# Editing a minibinder against a cyclic nucleotide-binding domain protein

The target was a cyclic nucleotide-binding domain-containing protein from Adonisia turfae, possibly just one domain of it. All structures and outcomes here are predictions, and none was checked by experiment.

Target sequence: METLNLFIHPADFVTVNAGDIIFEQDQVSETLYVLIEGEVVIQRDGENMVTLGPKTILGEMAILENRPHFASAIAKTICQLIPISQERFRFLVEQTPNFAFDMMAMMAERLHQMNIKAIEA

Starting design: SPIEELLEANKELLYRHDIVQRRRWAYRQAIKKGAPEKEIKKALKDLEKARKDFEKALAAFEKVASEKFPELYN

Here is the predicted structure of the unmutated complex.
């Protein structure tokens, strides 16, 4: 959480509007996103699964080769995102391992929490 | 290298999470449609196995993180 804030620069932000599709279910993508501001709905087959707020990572399946997204990510509000291509992520792993560690640790914690919460639903 | 080991553990974790999501969805759809009890039990068993595999992948990631990056993992 705090580590992510330390590495975020406003010039890297991309804005999407409410209703915009960030990525689609069943499609492979090469880009993951850091959600800086706004809310995003995760949806499968028209059914809302969860709403995510700032300081989270979206589209992490992009790190896997040829793994399609299980769900769509749709902006609920205007959002600010930082796109990180698969190529850029690989560069971070190779050149800035402490930052890559922080990203992967944040991913691991988030996935853990999602799996706990999903059982309750 | 240590960061590449962590990356590989992270990829396994992502893969296992994807399976959990797909098994959970299948289980919920079986419940929603009123599937036969045998089908629902199989979906739940598949989901429970996927969750155990995820927990193993998480433990493996945490082991690499703590052993190879002790200063960062805290």
């Amino acid at each position: 959480m705090e580590t992510l804030n330390l590495f975020i620069h406003p010039a890297d932000f991309v804005t999407v509007n409410a209703g915009d599709i960030i990525f689609e279910q069943d499609q492979v993508s090469e880009t993951l996103y850091v959600l800086i501001e706004g809310e995003v709905v995760i949806q499968r087959d028209g059914e809302n699964m969860v709403t995510l707020g700032p300081k989270t990572i979206l589209g992490e399946m992009a790190i896997l080769e040829n793994r399609p997204h299980f769900a769509s990510a749709i902006a609920k509000t205007i959002c600010q995102l930082i796109p990180i291509s698969q190529e850029r992520f690989r560069f971070l792993v190779e050149q800035t391992p402490n930052f890559a560690f922080d990203m992967m640790a944040m991913m691991a914690e988030r996935l853990h929490q999602m799996n706990i919460k999903a059982i309750e639903a | 290298s240590p960061i590449e080991e962590l990356l590989e553990a992270n990829k396994e974790l992502l893969y296992r999470h994807d399976i959990v999501q797909r098994r959970r969805w299948a289980y919920r759809q079986a419940i929603k449609k009123g599937a036969p009890e045998k089908e629902i039990k199989k979906a739940l068993k598949d989901l429970e196995k996927a969750r155990k595999d995820f927990e193993k992948a998480l433990a493996a990631f945490e082991k690499v993180a703590s052993e190879k990056f002790p200063e960062l993992y805290n």

The 74-residue binder lay against the target with two helices and a closing loop. In the first helix, Ile3, Leu6, Leu7 and Leu14 covered a largely nonpolar target surface including Met61, Val93, Phe101 and Met104. Further along, binder Asp18 paired with target Arg67, and binder Trp25 rested near target Phe70. The second helix faced the target helix carrying Ala108 and His112, and the loop folded against target Phe101.

Each mutant was compared with the parent sequence, the best design up to that point. Edited residues always belong to the binder, and their contacts to the target.

## 1. Asp18Asn and Arg28Glu

Asp18 touched Met61 and formed a salt bridge with Arg67, while Arg28 only grazed Ala121. The modelled interface deteriorated. Asn18 still met Met61 but lost the bridge, and Glu28 found no lasting partner. The missing charge pair was a plausible cause, though the edits were not separated.

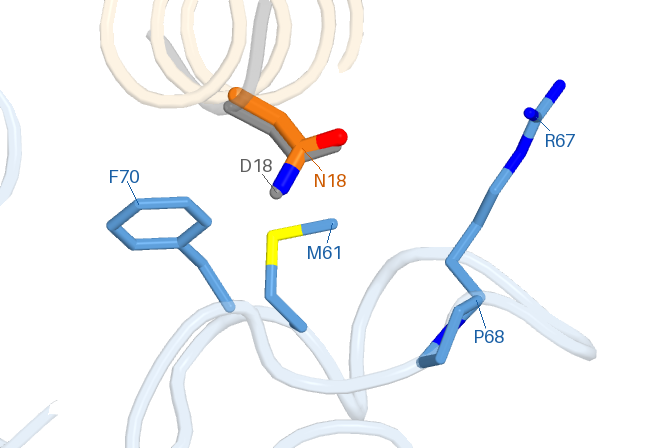
Asp18Asn near target Met61, Arg67, Pro68 and Phe70, with the old side chain gray, the new one orange and target residues blue. Dashes in these pictures mark polar contacts in a single prediction; the text counts only contacts that most of the models share.

## 2. Leu6Asp, Phe54Tyr and Phe69Val

Leu6 lay against Phe101 and Met104, Phe54 against Leu111, His112 and Asn115, and Phe69 against Phe101. This mutant was expected to be a far weaker binder. It could not be placed reliably on the target. Putting charged Asp6 on a nonpolar surface may have been costly, but the added hydroxyl and the smaller valine could also have contributed.

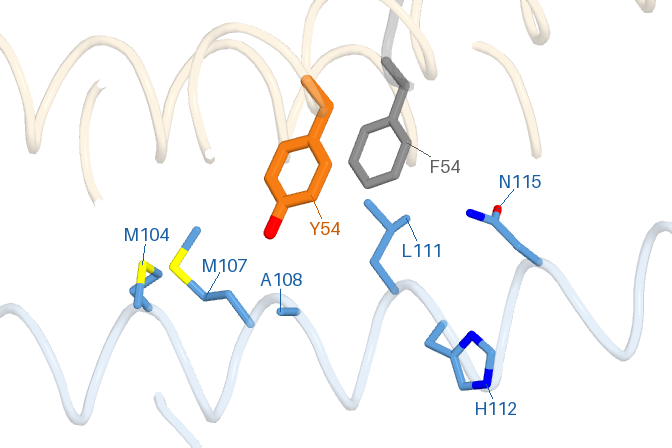
Phe54Tyr with target Leu111, His112 and Asn115.

## 3. Trp25Arg

The ring of Trp25 spanned Arg44, Glu47, Met49 and Phe70. With this single edit, the modelled interface deteriorated sharply. No dependable binding arrangement remained. Arginine probably could not replace the broad aromatic face, and it would bring positive charge close to target Arg44.

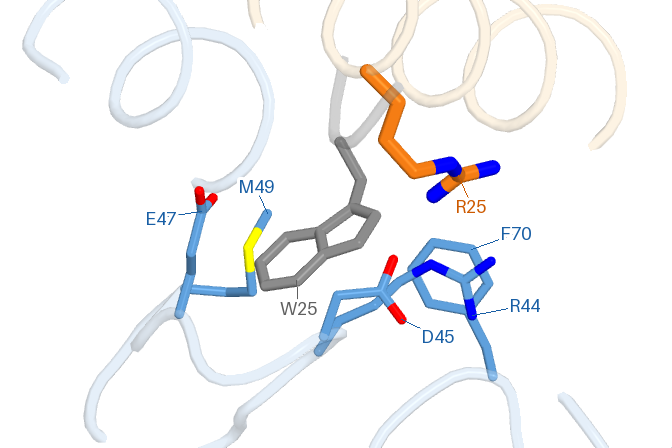
Trp25Arg with target Arg44, Glu47, Met49 and Phe70.

## 4. Arg28Gln

Arg28 had only a glancing contact with Ala121. The modelled interface was essentially unchanged, and the parent sequence was kept. Gln28 made no persistent contact, suggesting that this edge position contributed little.

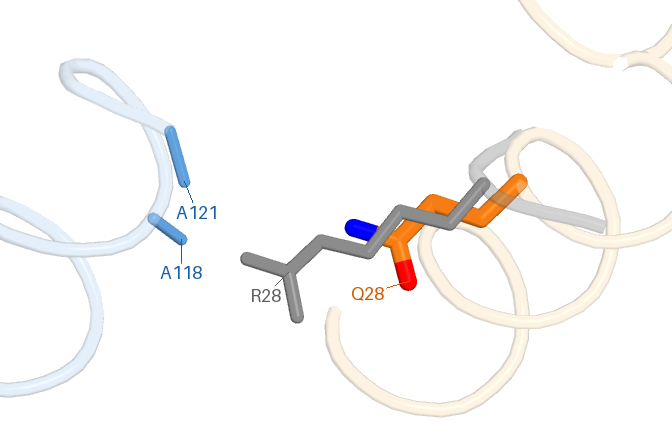
Arg28Gln near target Ala118 and Ala121.

## 5. Asn10Gln and Val20Ala

Asn10 rested on Met104, and Val20 brushed Asn115. The mutant was expected to bind about as well as the parent sequence. Gln10 kept the Met104 contact, Ala20 had no regular partner, and binder His17 lost its hydrogen bond to target Asn115. Exchanging one amide for another apparently changed little.

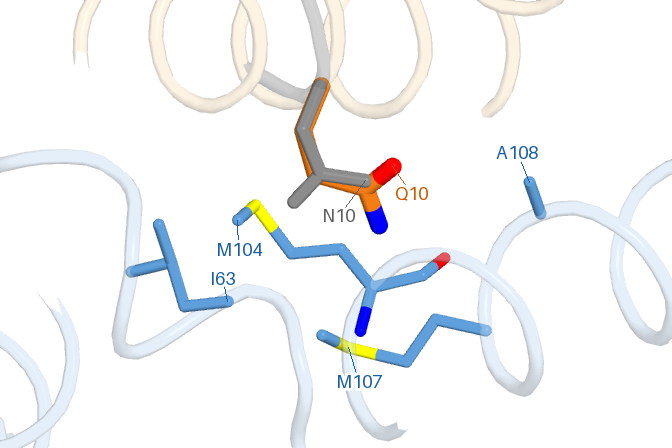
Asn10Gln with target Ile63, Met104, Met107 and Ala108.

## 6. Leu47Phe and Glu71Asp

Neither Leu47 in the second helix nor Glu71 in the loop consistently touched the target. The modelled interface improved, and this mutant became the parent sequence. Phe47 just reached Ala118, Asp71 stayed free, and binder His17 lost its hydrogen bond to target Asn115. These small contact changes did not explain the gain.

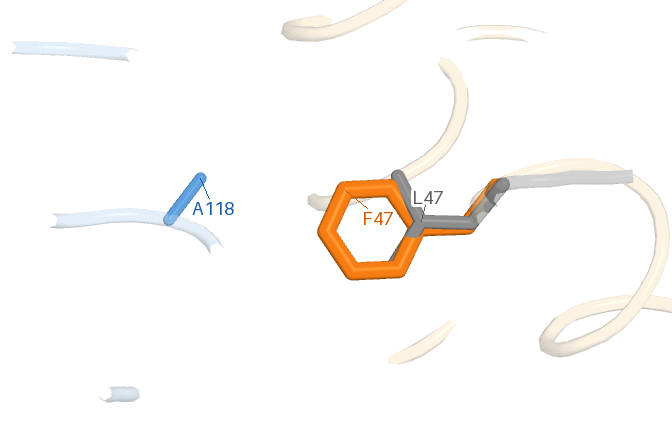
Leu47Phe beside target Ala118.

## 7. Asn10Arg, Leu13Met and Leu14Gly

Asn10 touched Met104, Leu13 met Ala108 and Leu111, and Leu14 nestled among Glu60, Met61, Ile63 and Leu64. A far weaker binder was predicted. The model gave no trustworthy complex. Glycine removes a side chain and destabilizes helices, while arginine would put charge among nonpolar residues, so several explanations were possible.

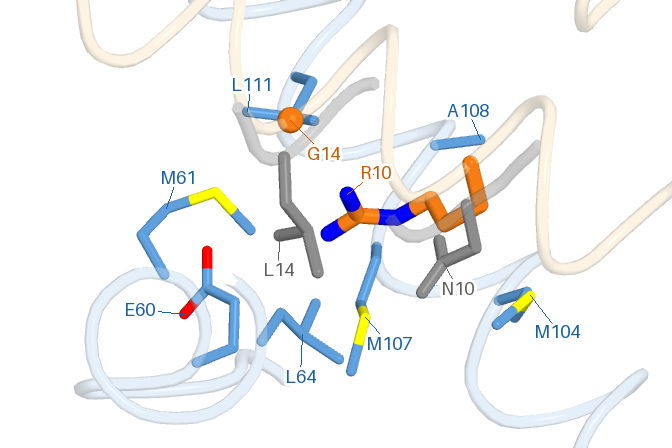
Asn10Arg and Leu14Gly with target Glu60, Met61, Leu64, Met104, Met107, Ala108 and Leu111.

## 8. Phe69Leu

Phe69, in the closing loop, leaned on Phe101. The modelled interface deteriorated with this edit. Leu69 still reached Phe101, and binder Leu7 gained contact with target Phe89. An aromatic ring probably fitted against Phe101 better than the smaller, branched leucine.

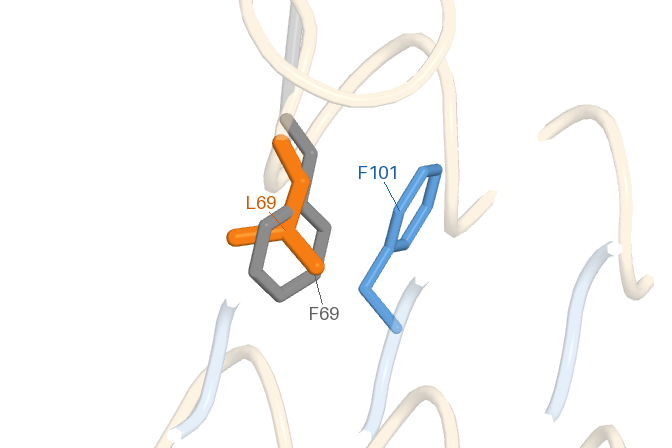
Phe69Leu beside target Phe101.

## 9. Asn10Phe

Asn10, in the first helix, contacted only Met104. The mutant was expected to be a stronger binder and became the parent sequence. Phe10 retained Met104 and extended to Met107 and Ala108. The ring likely filled a nonpolar space that asparagine and glutamine had left partly empty.

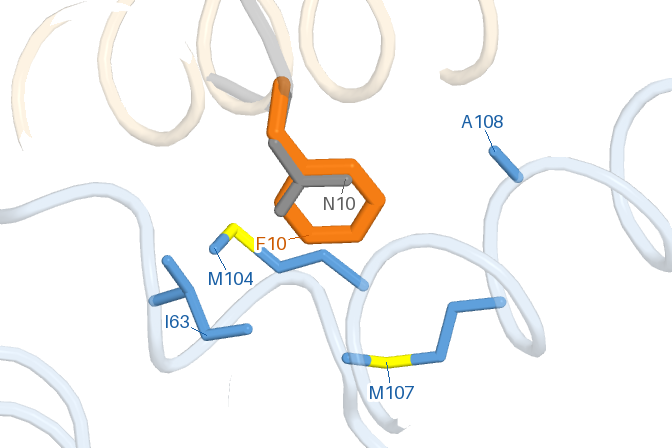
Asn10Phe with target Ile63, Met104, Met107 and Ala108.

## 10. Leu7Tyr, Phe10Gln and Phe47Trp

Leu7 touched Val93 and Met104, Phe10 covered Met104, Met107 and Ala108, and Phe47 had no stable contact in this model. Together the edits made the modelled interface deteriorate. Tyr7 added Ile63 and Phe89, Trp47 reached Ile119, and binder Leu14 gained target Leu111, but Gln10 held only Met104. Losing the ring at position 10 may have outweighed the additions, consistent with the previous mutant.

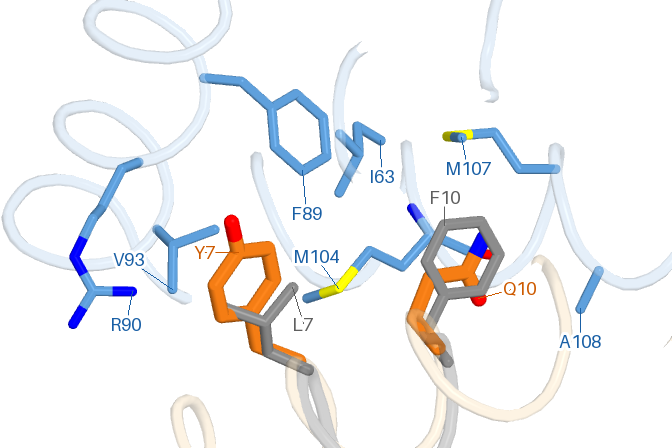
Leu7Tyr and Phe10Gln with target Ile63, Phe89, Val93, Met104, Met107 and Ala108.

## 11. Arg22Met

Arg22 touched Phe70 and hydrogen-bonded to the Pro68 backbone, while sitting near the like charges of Arg44 and Arg67. Expected binding stayed about level, so the edit was not retained. Met22 kept only the Phe70 contact. Relief from repulsion may have offset the lost hydrogen bond.

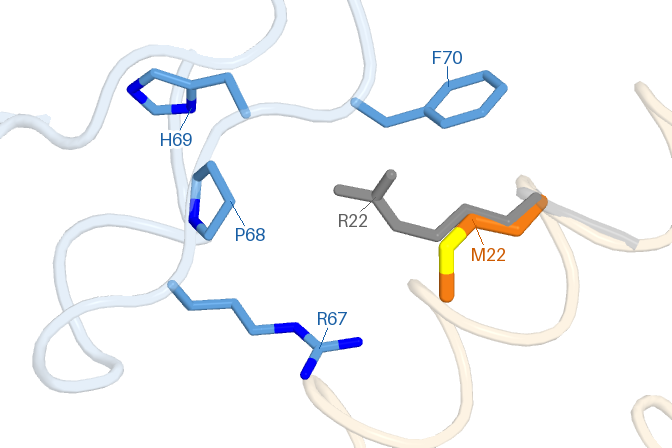
Arg22Met with target Arg67, Pro68, His69 and Phe70.

## 12. Glu4Met and His17Asn

In the parent sequence, Glu4 formed a salt bridge with Arg90, and His17 lay against Leu111 and Met114. The modelled interface neither improved nor deteriorated appreciably. Met4 skimmed Val93, and Asn17 kept Leu111 while hydrogen-bonding to Asn115, as binder Gln21 now did too. The new bonds may have balanced the lost contacts.

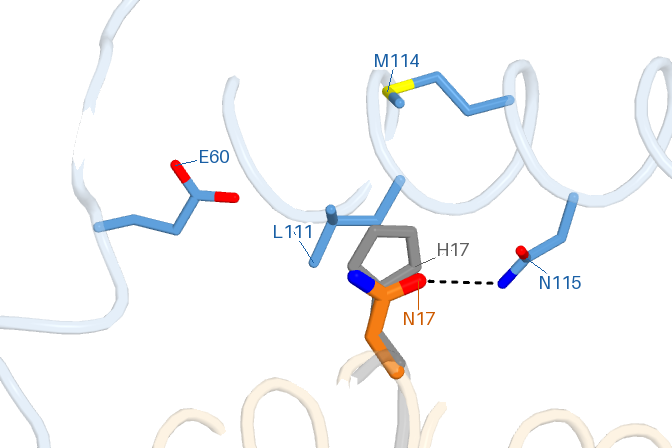
His17Asn with target Leu111, Met114 and Asn115.

## 13. Val20Ser, Asp53Asn and Leu58Phe

Val20 grazed Asn115, Asp53 had no regular partner, and Leu58 touched His112. The modelled interface improved, and all three edits entered the parent sequence. Ser20 and Asn53 made no new contacts, whereas Phe58 reached Ala108 as well as His112. Fuller coverage of the target helix was the likeliest reason, although Leu58Phe was never tried alone.

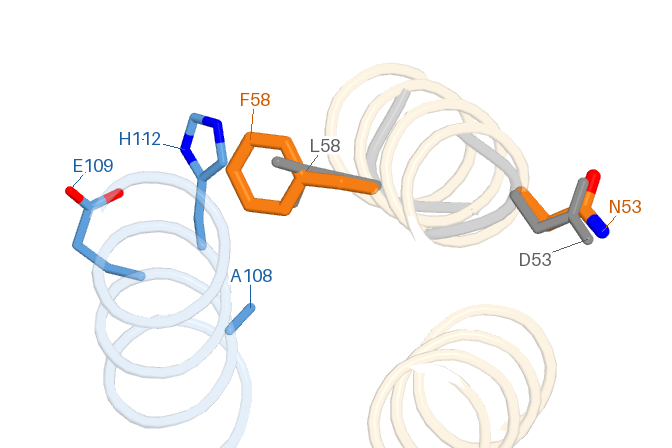
Leu58Phe and Asp53Asn with target Ala108, Glu109 and His112.

## 14. Leu14Pro and Arg28Lys

Leu14 sat among Glu60, Met61, Ile63 and Leu64, and Arg28 by now formed a salt bridge with target Glu47. This pair was expected to give a weaker binder. Pro14 kept only Glu60 and Leu64, and Lys28 merely brushed Ala121. Binder Lys11 lost Ile63, Asp18 its bridge to Arg67, and Arg22 its bond to Pro68. Losses spread along the helix suggested that proline had distorted it.

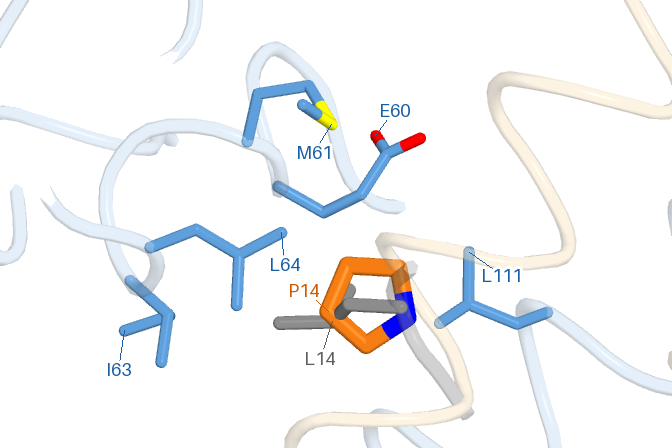
Leu14Pro with target Glu60, Met61, Ile63, Leu64 and Leu111.

## 15. Asp18Ile

Asp18 contacted Met61 and paired with Arg67. On replacing it, the modelled interface deteriorated. Ile18 kept Met61 without the salt bridge. Binder Leu14 lost Met61 and Gln21 lost Phe70, while binder Gln29 and Lys32 made new contacts with target Glu47. Both neutral replacements tried at position 18 appeared in poorer mutants, pointing to a preference for negative charge.

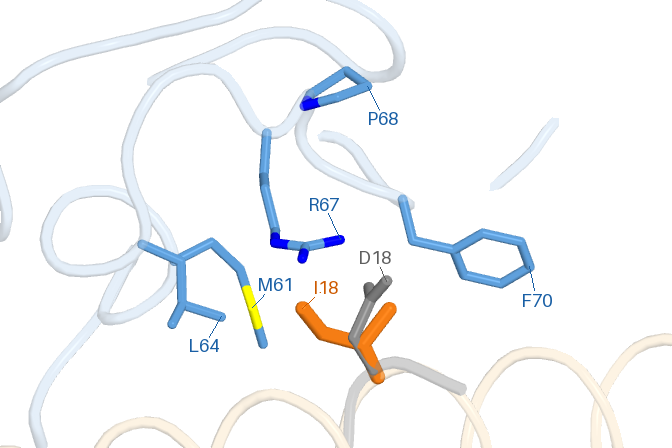
Asp18Ile with target Met61, Leu64, Arg67, Pro68 and Phe70.

## 16. Leu13Lys and Phe54Gln

Leu13 rested on Ala108, and Phe54 covered Leu111, His112 and Asn115. The mutant was expected to be a much weaker binder. Lys13 only skimmed Leu111, and Gln54 retained just Asn115. Together the polar replacements probably left a nonpolar stretch of the target helix poorly covered.

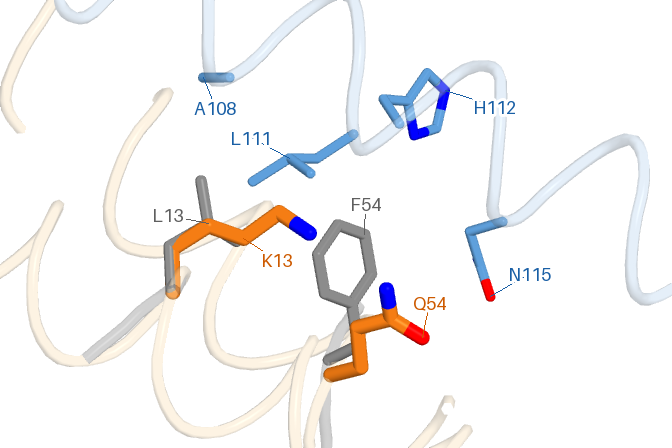
Phe54Gln and Leu13Lys with target Ala108, Leu111, His112 and Asn115.

## 17. Pro2Ala and His17Asn

Pro2 made no sustained contact, and His17 touched Leu111 and Met114. No real change in the modelled interface followed, and the parent sequence stood. Ala2 remained free, Asn17 kept only Leu111, and binder Leu14 lost target Met61. As in mutant 12, histidine seemed dispensable at position 17.

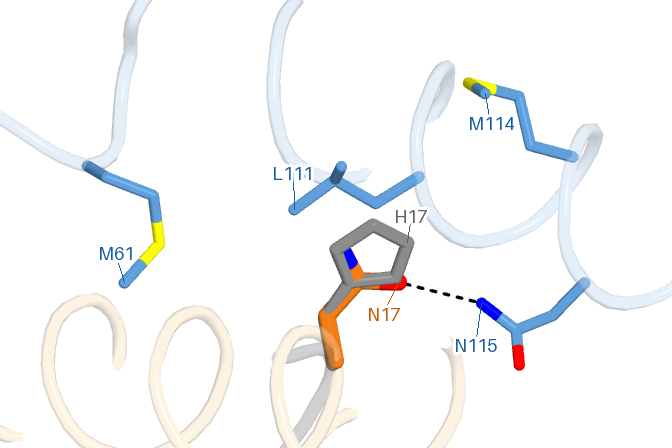
His17Asn with target Met61, Leu111, Met114 and Asn115.

## 18. Arg28Lys

Arg28 was salt-bridged to target Glu47. The mutant was expected to be about as strong a binder as the parent sequence. Lys28 had no lasting contact, so the bridge apparently mattered little. This made proline the more likely cause of the decline in mutant 14.

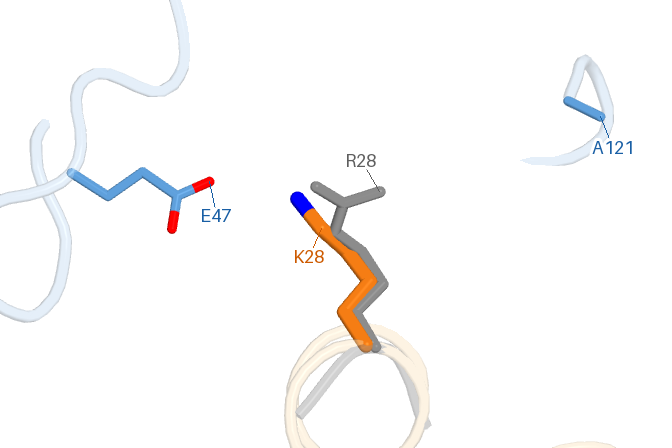
Arg28Lys near target Glu47 and Ala121.

## 19. Phe10Tyr, Gln21Ala and Phe58Arg

Phe10 covered Met104, Met107 and Ala108, Gln21 touched Phe70, and Phe58 met Ala108 and His112. The modelled interface deteriorated greatly. Tyr10 and Arg58 both lost Ala108, although Arg58 hydrogen-bonded to His112. Ala21 scarcely reached Phe70, and binder His17 lost target Met114. Poorer nonpolar packing around Ala108 was a plausible cause, but no edit was isolated.

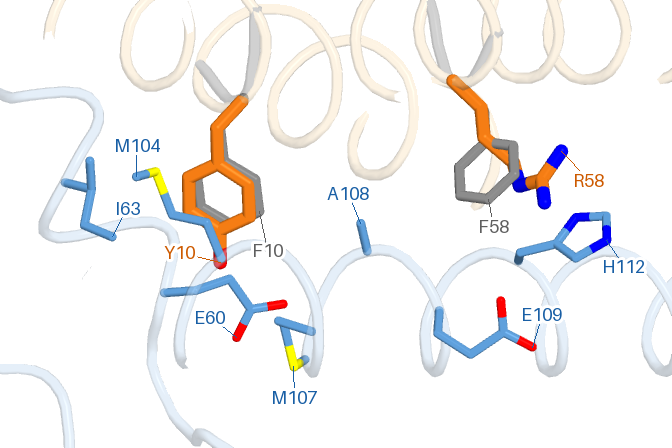
Phe10Tyr and Phe58Arg with target Met104, Met107, Ala108 and His112.

## The final design

Mutant 13 was the best overall and was expected to be a far stronger binder than the starting design, with a confidently modelled interface. It carried Asn10Phe, Val20Ser, Leu47Phe, Asp53Asn, Leu58Phe and Glu71Asp.

Final sequence: SPIEELLEAFKELLYRHDISQRRRWAYRQAIKKGAPEKEIKKALKDFEKARKNFEKAFAAFEKVASEKFPDLYN

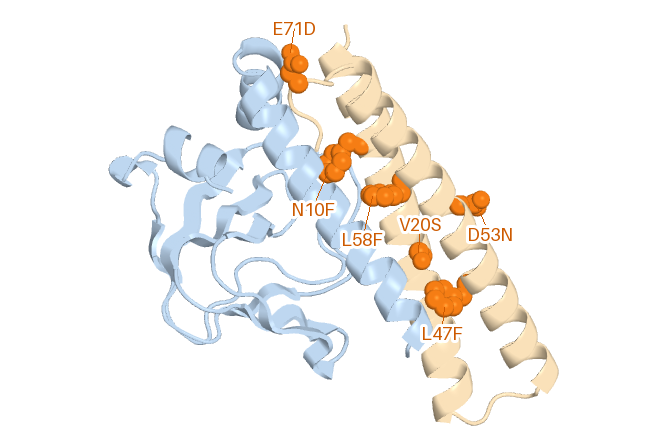
The final complex, with the target pale blue, the binder pale orange and side chains differing from the start as orange spheres.

## What this target wants from a binder

The predictions favored nonpolar coverage of the target helix running from Phe101 to His112. Single edits supported phenylalanine at binder position 10, against target Met104, Met107 and Ala108, and at position 69, against target Phe101. Binder Leu6, Leu13, Phe54 and Phe58 also appeared to suit this helix, as did Leu14 the neighboring Met61 patch, though that evidence came from combined edits.

At the other end of the interface, the predictions favored binder Trp25 over target Arg44 and Phe70, and the negative charge of binder Asp18 opposite target Arg67. Binder positions 17, 20, 22 and 28 tolerated some substitutions.

The modelled results argued against charged or polar side chains on the nonpolar face, glycine or proline at binder position 14, and arginine in place of Trp25. Extra contacts elsewhere did not reliably make up for losing a well-fitted aromatic ring or the Arg67 salt bridge.